# Reading a nanobody interface on an SCP2 domain

The chemical problem at this site is how to hold a helix whose exposed face mixes small hydrophobic side chains with serines and a glutamate. A binder has to cover the nonpolar surface while leaving the nearby polar groups with partners or with water. The target is an SCP2 domain-containing protein from Phaeocystis antarctica, and the binder is a nanobody. All structures and binding outcomes here come from computation, not measurement.

Target sequence: MSVATFESIQVALSADSKLGTKVGGSLQFVLTGGQGGDSTWVVDCKQAKVSRGAGKADCTVTLSEENFLALASGKLQGMQAFMAGKMKVKGNMMLAQKFGALAGPGAPKSKL

Starting nanobody: EVQLVESGGGLVQAGGSLRLFCAASGFTVSNVLVAWLRQAPGKRREWVALIRSDGTPRYADSVKDRFTISRDNAKNTVSLQMNSLKPEDTAIYFCARVIGIINPLWGQGTQVTVSS

Predicted structure:
Amino acid sequence: MSVATFESIQVALSADSKLGTKVGGSLQFVLTGGQGGDSTWVVDCKQAKVSRGAGKADCTVTLSEENFLALASGKLQGMQAFMAGKMKVKGNMMLAQKFGALAGPGAPKSKL
Amino acid sequence: EVQLVESGGGLVQAGGSLRLFCAASGFTVSNVLVAWLRQAPGKRREWVALIRSDGTPRYADSVKDRFTISRDNAKNTVSLQMNSLKPEDTAIYFCARVIGIINPLWGQGTQVTVSS
Repeated sequence: MSVATFESIQVALSADSKLGTKVGGSLQFVLTGGQGGDSTWVVDCKQAKVSRGAGKADCTVTLSEENFLALASGKLQGMQAFMAGKMKVKGNMMLAQKFGALAGPGAPKSKL
Repeated sequence: EVQLVESGGGLVQAGGSLRLFCAASGFTVSNVLVAWLRQAPGKRREWVALIRSDGTPRYADSVKDRFTISRDNAKNTVSLQMNSLKPEDTAIYFCARVIGIINPLWGQGTQVTVSS
């Protein structure tokens, strides 16, 4: 259920401006294969704003909702998913790496 | 087991006040980010107040100066004092713990209804 994950991202960004500054850009997540069909989310780390729907972003990450949740849980590693073709990244790929380092299950505990 | 339980919701007239409570079990609230979110009928859930691990509160513009979030470490609770309530504050209110960016723990919610 990806909605709760994006709600959590919004709370975290609103709590600590340093998280958004570390990424320094915007990401669009295009999630496919969900029960309600595809969904798109924009995480604007500079503005600390998460919105549902397509929008302008520096980096677009496309993957199935199943693989997104697997990345979030640590069952799937970001580089392995990219190399296996489970995740497509367009635009500024460094932003996807920075976001993954802050958000993944192996990331340091947030001091939010 | 780890859980959050909200209480204190109810029916109140516009201009009135309510205090919501979020009770934590299985972890302590003293060093974690806790937020209150609300879901009004037909709308997406949105955060309204949060308290950082260091105790710093933040508020959404729509509730600023009317709502106060506080933490009671001895009772292991976070509370939301809601004053000057408006009909637009009618919603199910949820508390959440956010440890990493993507790892929330949610309560089941408590209904607040503000009549005009």

Numbering runs sequentially along each chain and follows no antibody scheme. Every swap is in the binder and is made on the reference, the best design up to that point.

## CDR2 and CDR3 along the helix

R52→Q, in CDR2, gives a much poorer predicted binder. The binder's arginine lies against target A15, and with glutamine the model cannot place the nanobody with confidence. Arginine's length or its charge may be needed here, though this swap cannot separate the two.

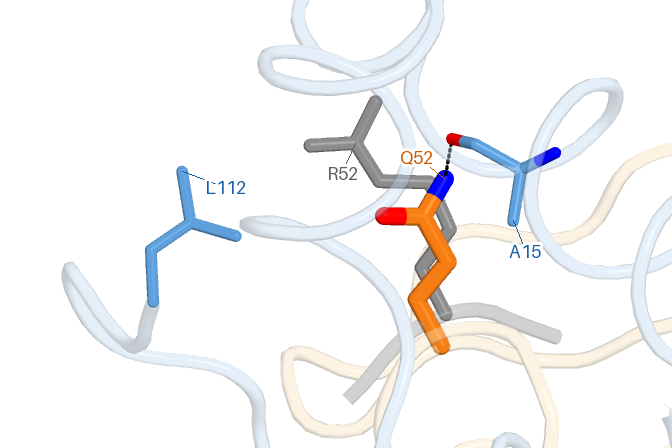
R52→Q beside target A15 and L112, with the old side chain gray, the new one orange and target residues blue. Each close-up shows one of several predicted models, with close polar atoms joined by dashes; some don't hold up in repeat predictions, and the text doesn't count them.

With V98→P in CDR3, the design is a far poorer predicted binder. Valine rests on target V11, whereas the proline version has no dependable binding geometry. Proline restricts the backbone and removes an amide hydrogen, which may disturb the base of the loop.

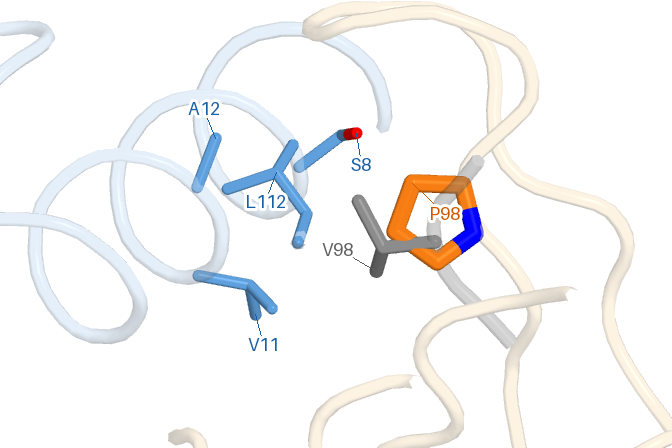
V98→P with target S8, V11, A12 and L112.

Next door, I99→E makes a better predicted binder and becomes the reference. Neither side chain keeps a lasting contact with the target, so the interface does not explain the gain. Glutamate may simply suit a position exposed to water.

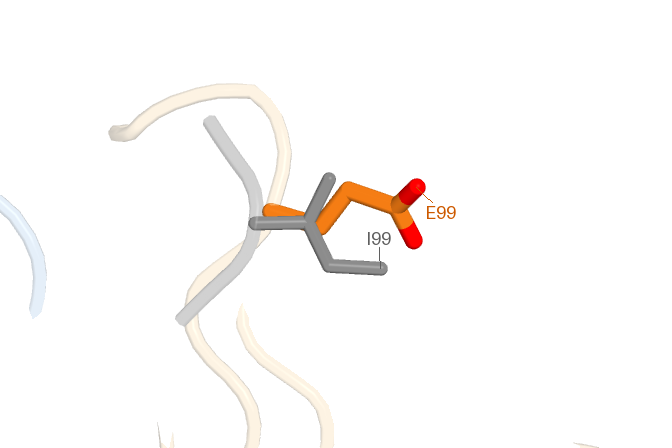
I99→E, with no target residue near enough to be drawn.

D54→L in CDR2 yields a poorer predicted binder. Neither residue engages the target consistently, but the binder's framework L37 loses its contact with target V11. The effect seems indirect, perhaps because aspartate supports the CDR2 turn better than leucine does.

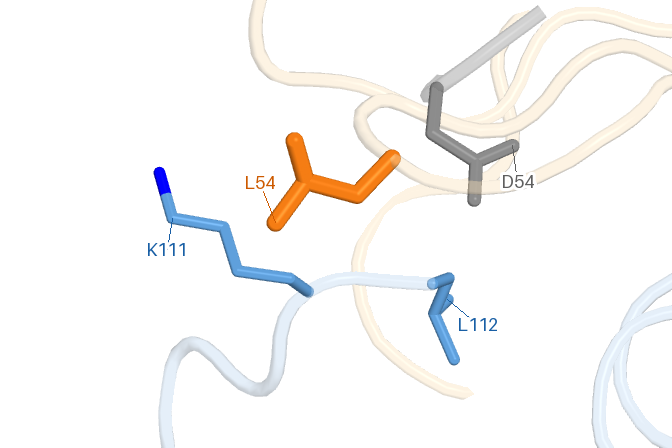
D54→L with target K111 and L112.

## The tip of CDR3

The design carrying I102→G is a better predicted binder, and the swap is kept. Isoleucine packs against target T5, I9, A72, A103 and G104, while glycine only grazes T5, S8, I9 and A72.

Its neighbors adjust. Binder V98 now reaches target S8, and binder I101 forms a backbone hydrogen bond with target L102, giving up its bond to target S8 and its contact with target L19. Glycine probably lets the loop settle in a way that is worth more than the lost packing.

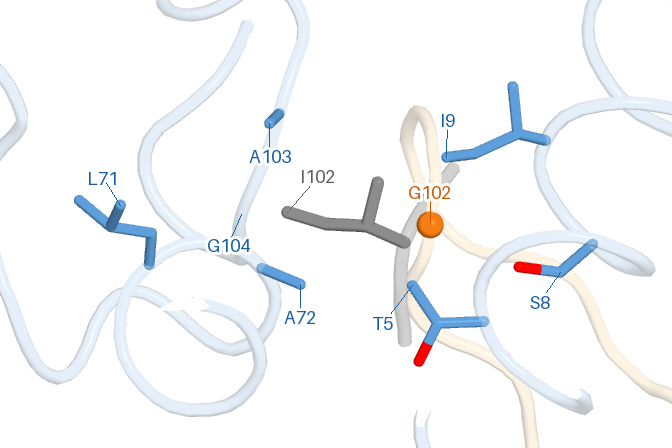
I102→G among target T5, S8, I9, L71, A72, A103 and G104.

At the same position, G102→R produces a poorer predicted binder. Arginine leans on target A72, binder N103 gains a hydrogen bond to target T5, and binder P104 meets target A4. However, binder S53 loses its hydrogen bonds to target L112, and binder I101 leaves target A12. With glycine ahead of both isoleucine and arginine, this position appears to favor smallness or flexibility.

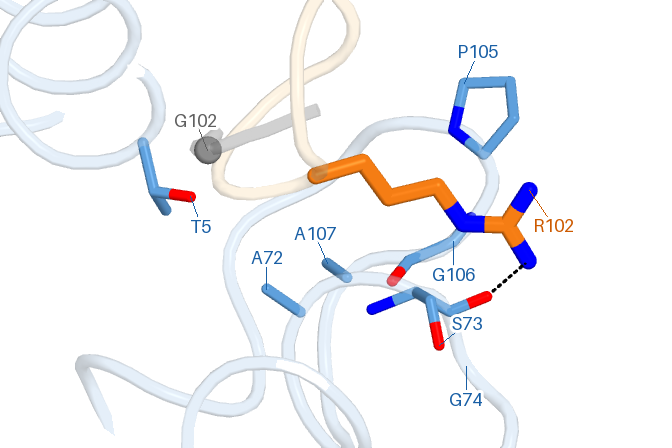
G102→R with target T5, A72, S73, G74, P105, G106 and A107.

## CDR1 and the flanks of CDR3

L33→H in CDR1 leaves a much poorer predicted binder. Leucine spans target V11, A15 and L112, and with histidine no reliable complex emerges. A flat, polar ring is probably a bad match for this aliphatic patch.

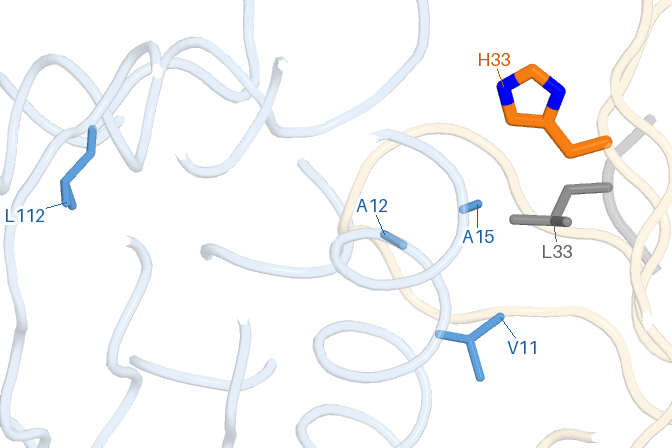
L33→H facing target V11, A12, A15 and L112.

The adjacent swap, V34→T, is neither a better nor a poorer predicted binder, so valine stays. The two residues are similar in shape, and neither has a persistent partner on the target.

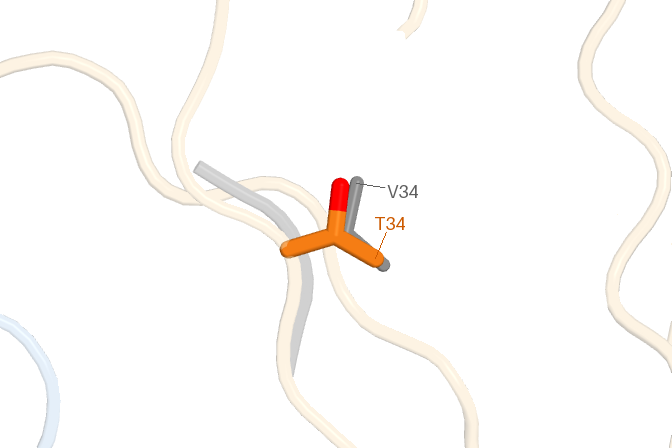
V34→T, with no target residue within drawing range.

A better predicted binder comes from P104→S in CDR3, which joins E99 and G102 in the reference. Proline sits against target S8, while serine just brushes target A4 and S8, and binder I101 loses its contact with target A12. Lighter packing does not account for the improvement. Relief of proline's backbone constraint is a plausible cause.

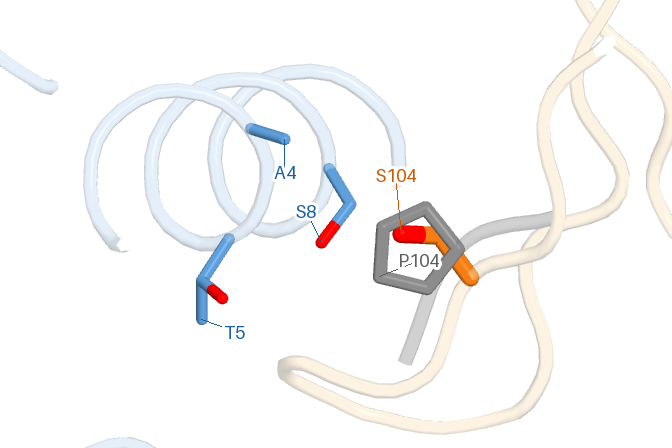
P104→S with target A4, T5 and S8.

G100→T, also in CDR3, gives a comparable predicted binder and is not adopted. Glycine skims target A12, L102 and L112, whereas threonine packs against target A107. Binder I101 picks up target A12 and L13 but drops its backbone bond with target L102, so the gains and losses may cancel.

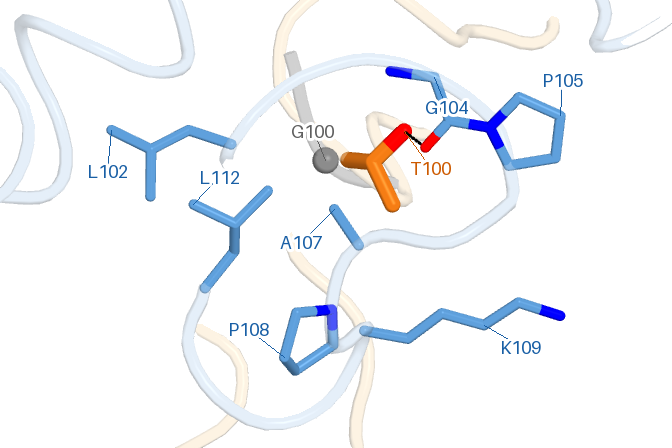
G100→T with target L102, G104, P105, A107, P108, K109 and L112.

Back in CDR1, L33→D makes a far poorer predicted binder. Leucine's hold on target V11, A15 and L112 gives way to a complex the model cannot settle on. Burying a carboxylate against these side chains would be costly. Together with the histidine result, this suggests that the position needs a nonpolar residue.

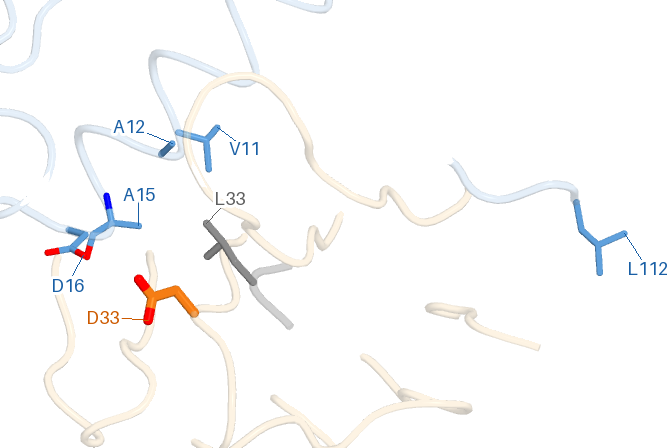
L33→D with target V11, A12, A15, D16 and L112.

## CDR2 and the target's C-terminus

With S53→W in CDR2, the nanobody is about as good a predicted binder as the reference, which keeps serine. Both residues make a backbone hydrogen bond with target L112, and tryptophan adds packing on target K111 and L112. Extra surface against the end of the chain, which may be mobile, seems to be worth little.

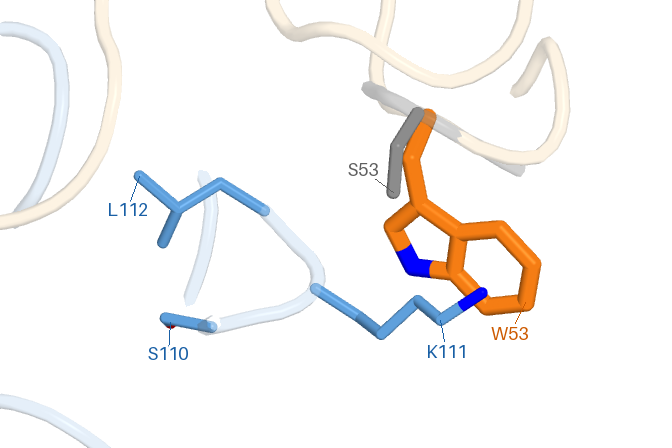
S53→W beside target S110, K111 and L112.

P57→I, further along CDR2, results in an equivalent predicted binder and is set aside. Neither residue holds a contact with the target. Binder R52 does gain packing and a salt bridge with target D16, but an ion pair near solvent often brings little net benefit.

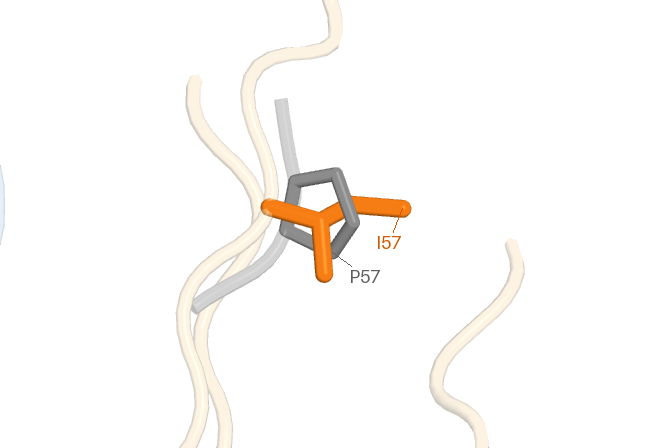
P57→I, with no target residue close enough to show.

## The helix face and the surrounding loops

V98→R in CDR3 gives a much poorer predicted binder. Valine covers target S8 and V11, while arginine lies on target A12 instead. Binder I101 and S104 gain hydrogen bonds to target I9 and S8 respectively, but binder L33 loses target V11 and A15, and binder W47 also loses V11.

The long, charged side chain appears to pry apart the hydrophobic cluster. Given the proline result too, the position seems to need a compact nonpolar residue with an ordinary backbone.

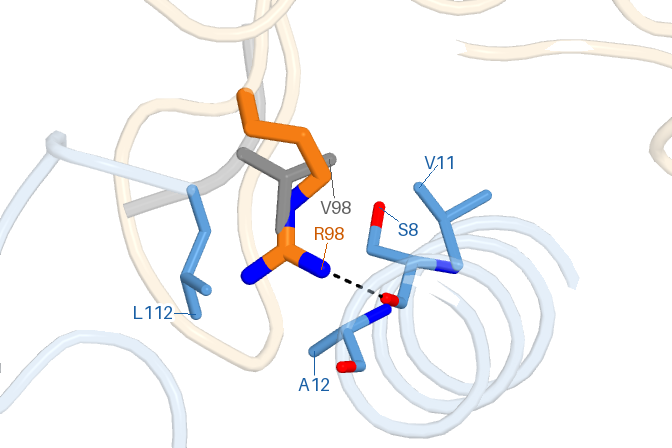
V98→R with target S8, V11, A12 and L112.

In CDR1, V29→I is no better or worse as a predicted binder, and valine remains. Neither residue makes sustained contact with the target, so the added carbon probably has no bearing on the interface.

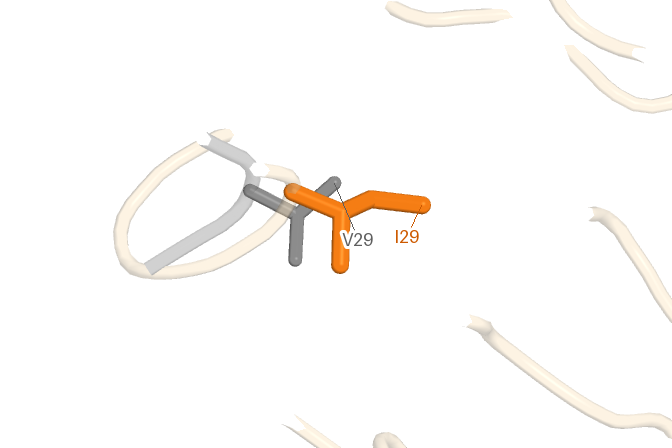
V29→I, with no target residue near enough to appear.

The CDR3 swap G100→S also gives a similar predicted binder and is not carried forward. In place of glycine's faint contacts, serine forms a hydrogen bond to the backbone of target G104. Binder I101 moves its own backbone bond from target L102 to G104. As with threonine, the loop seems to exchange one workable arrangement for another.

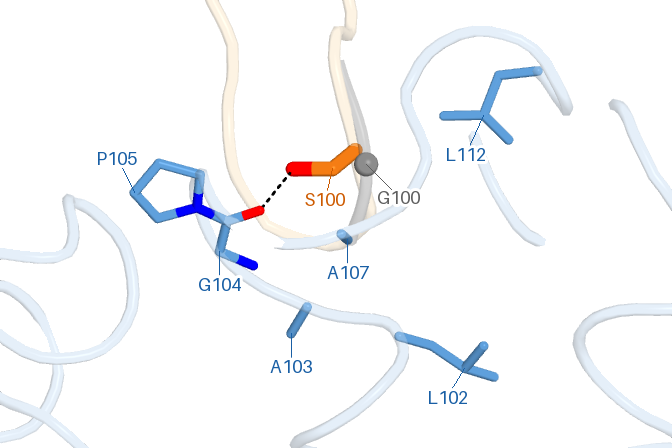
G100→S with target L102, A103, G104, P105, A107 and L112.

L50→A in CDR2 makes a far poorer predicted binder. Leucine packs against target S14 and A15, whereas alanine hardly reaches target V11 and A15, and binder R52 loses its hydrogen bond to the backbone of target A15. New contacts appear from binder R58, I101 and G102 to target A15, L13 and S8 respectively. They apparently cannot make up for the gap left against the helix.

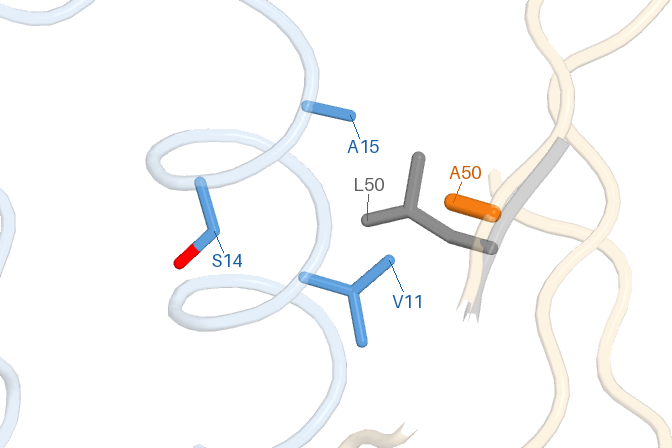
L50→A with target V11, S14 and A15.

## What the target asks of a binder

The best design carries I99→E, I102→G and P104→S, all in CDR3. It is a far better predicted binder than the starting nanobody, and its interface is modelled with confidence.

Its sequence: EVQLVESGGGLVQAGGSLRLFCAASGFTVSNVLVAWLRQAPGKRREWVALIRSDGTPRYADSVKDRFTISRDNAKNTVSLQMNSLKPEDTAIYFCARVEGIGNSLWGQGTQVTVSS

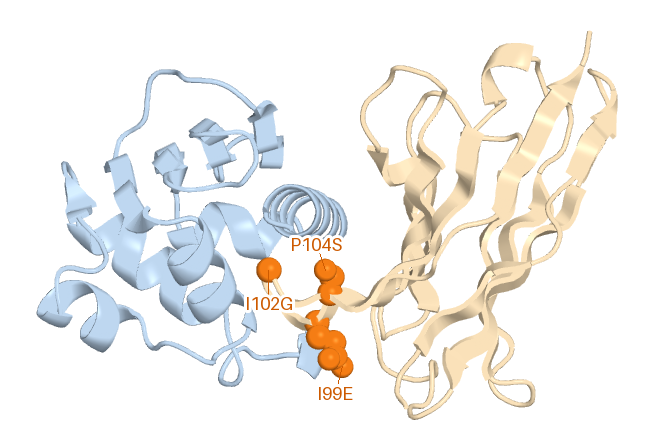
The whole final complex, with the target pale blue, the binder pale orange and the side chains that differ from the start as orange spheres.

The predictions favor a close nonpolar cover over target V11 and A15. Binder L33, A35, L37, W47 and V98 surround V11, while binder L33, L50 and R52 meet A15. Keep leucine-sized aliphatic groups at binder positions 33 and 50, a compact one at 98, and arginine at 52.

Binder I101 supplies another hydrophobic anchor, against target I9, L19, F99, L102 and A103. Around the edges, binder R45 forms a salt bridge with target E7, binder W47 and R58 hydrogen-bond to target S14, and the backbone of binder S53 bonds to target L112. The roles of I101, R45, W47 and R58 rest on modelled contacts alone, since none of them is swapped.

Around I101, the predictions favor glutamate at binder position 99, glycine at 102 and serine at 104, with room for a small polar residue at 100. They argue against polar or charged groups at 33, proline or arginine at 98, trimming 50 to alanine, leucine at 54 and bulk at 102. Added contacts at the rim bring no clear predicted gain, and new hydrogen bonds do not rescue a design that loosens its grip on target V11 and A15.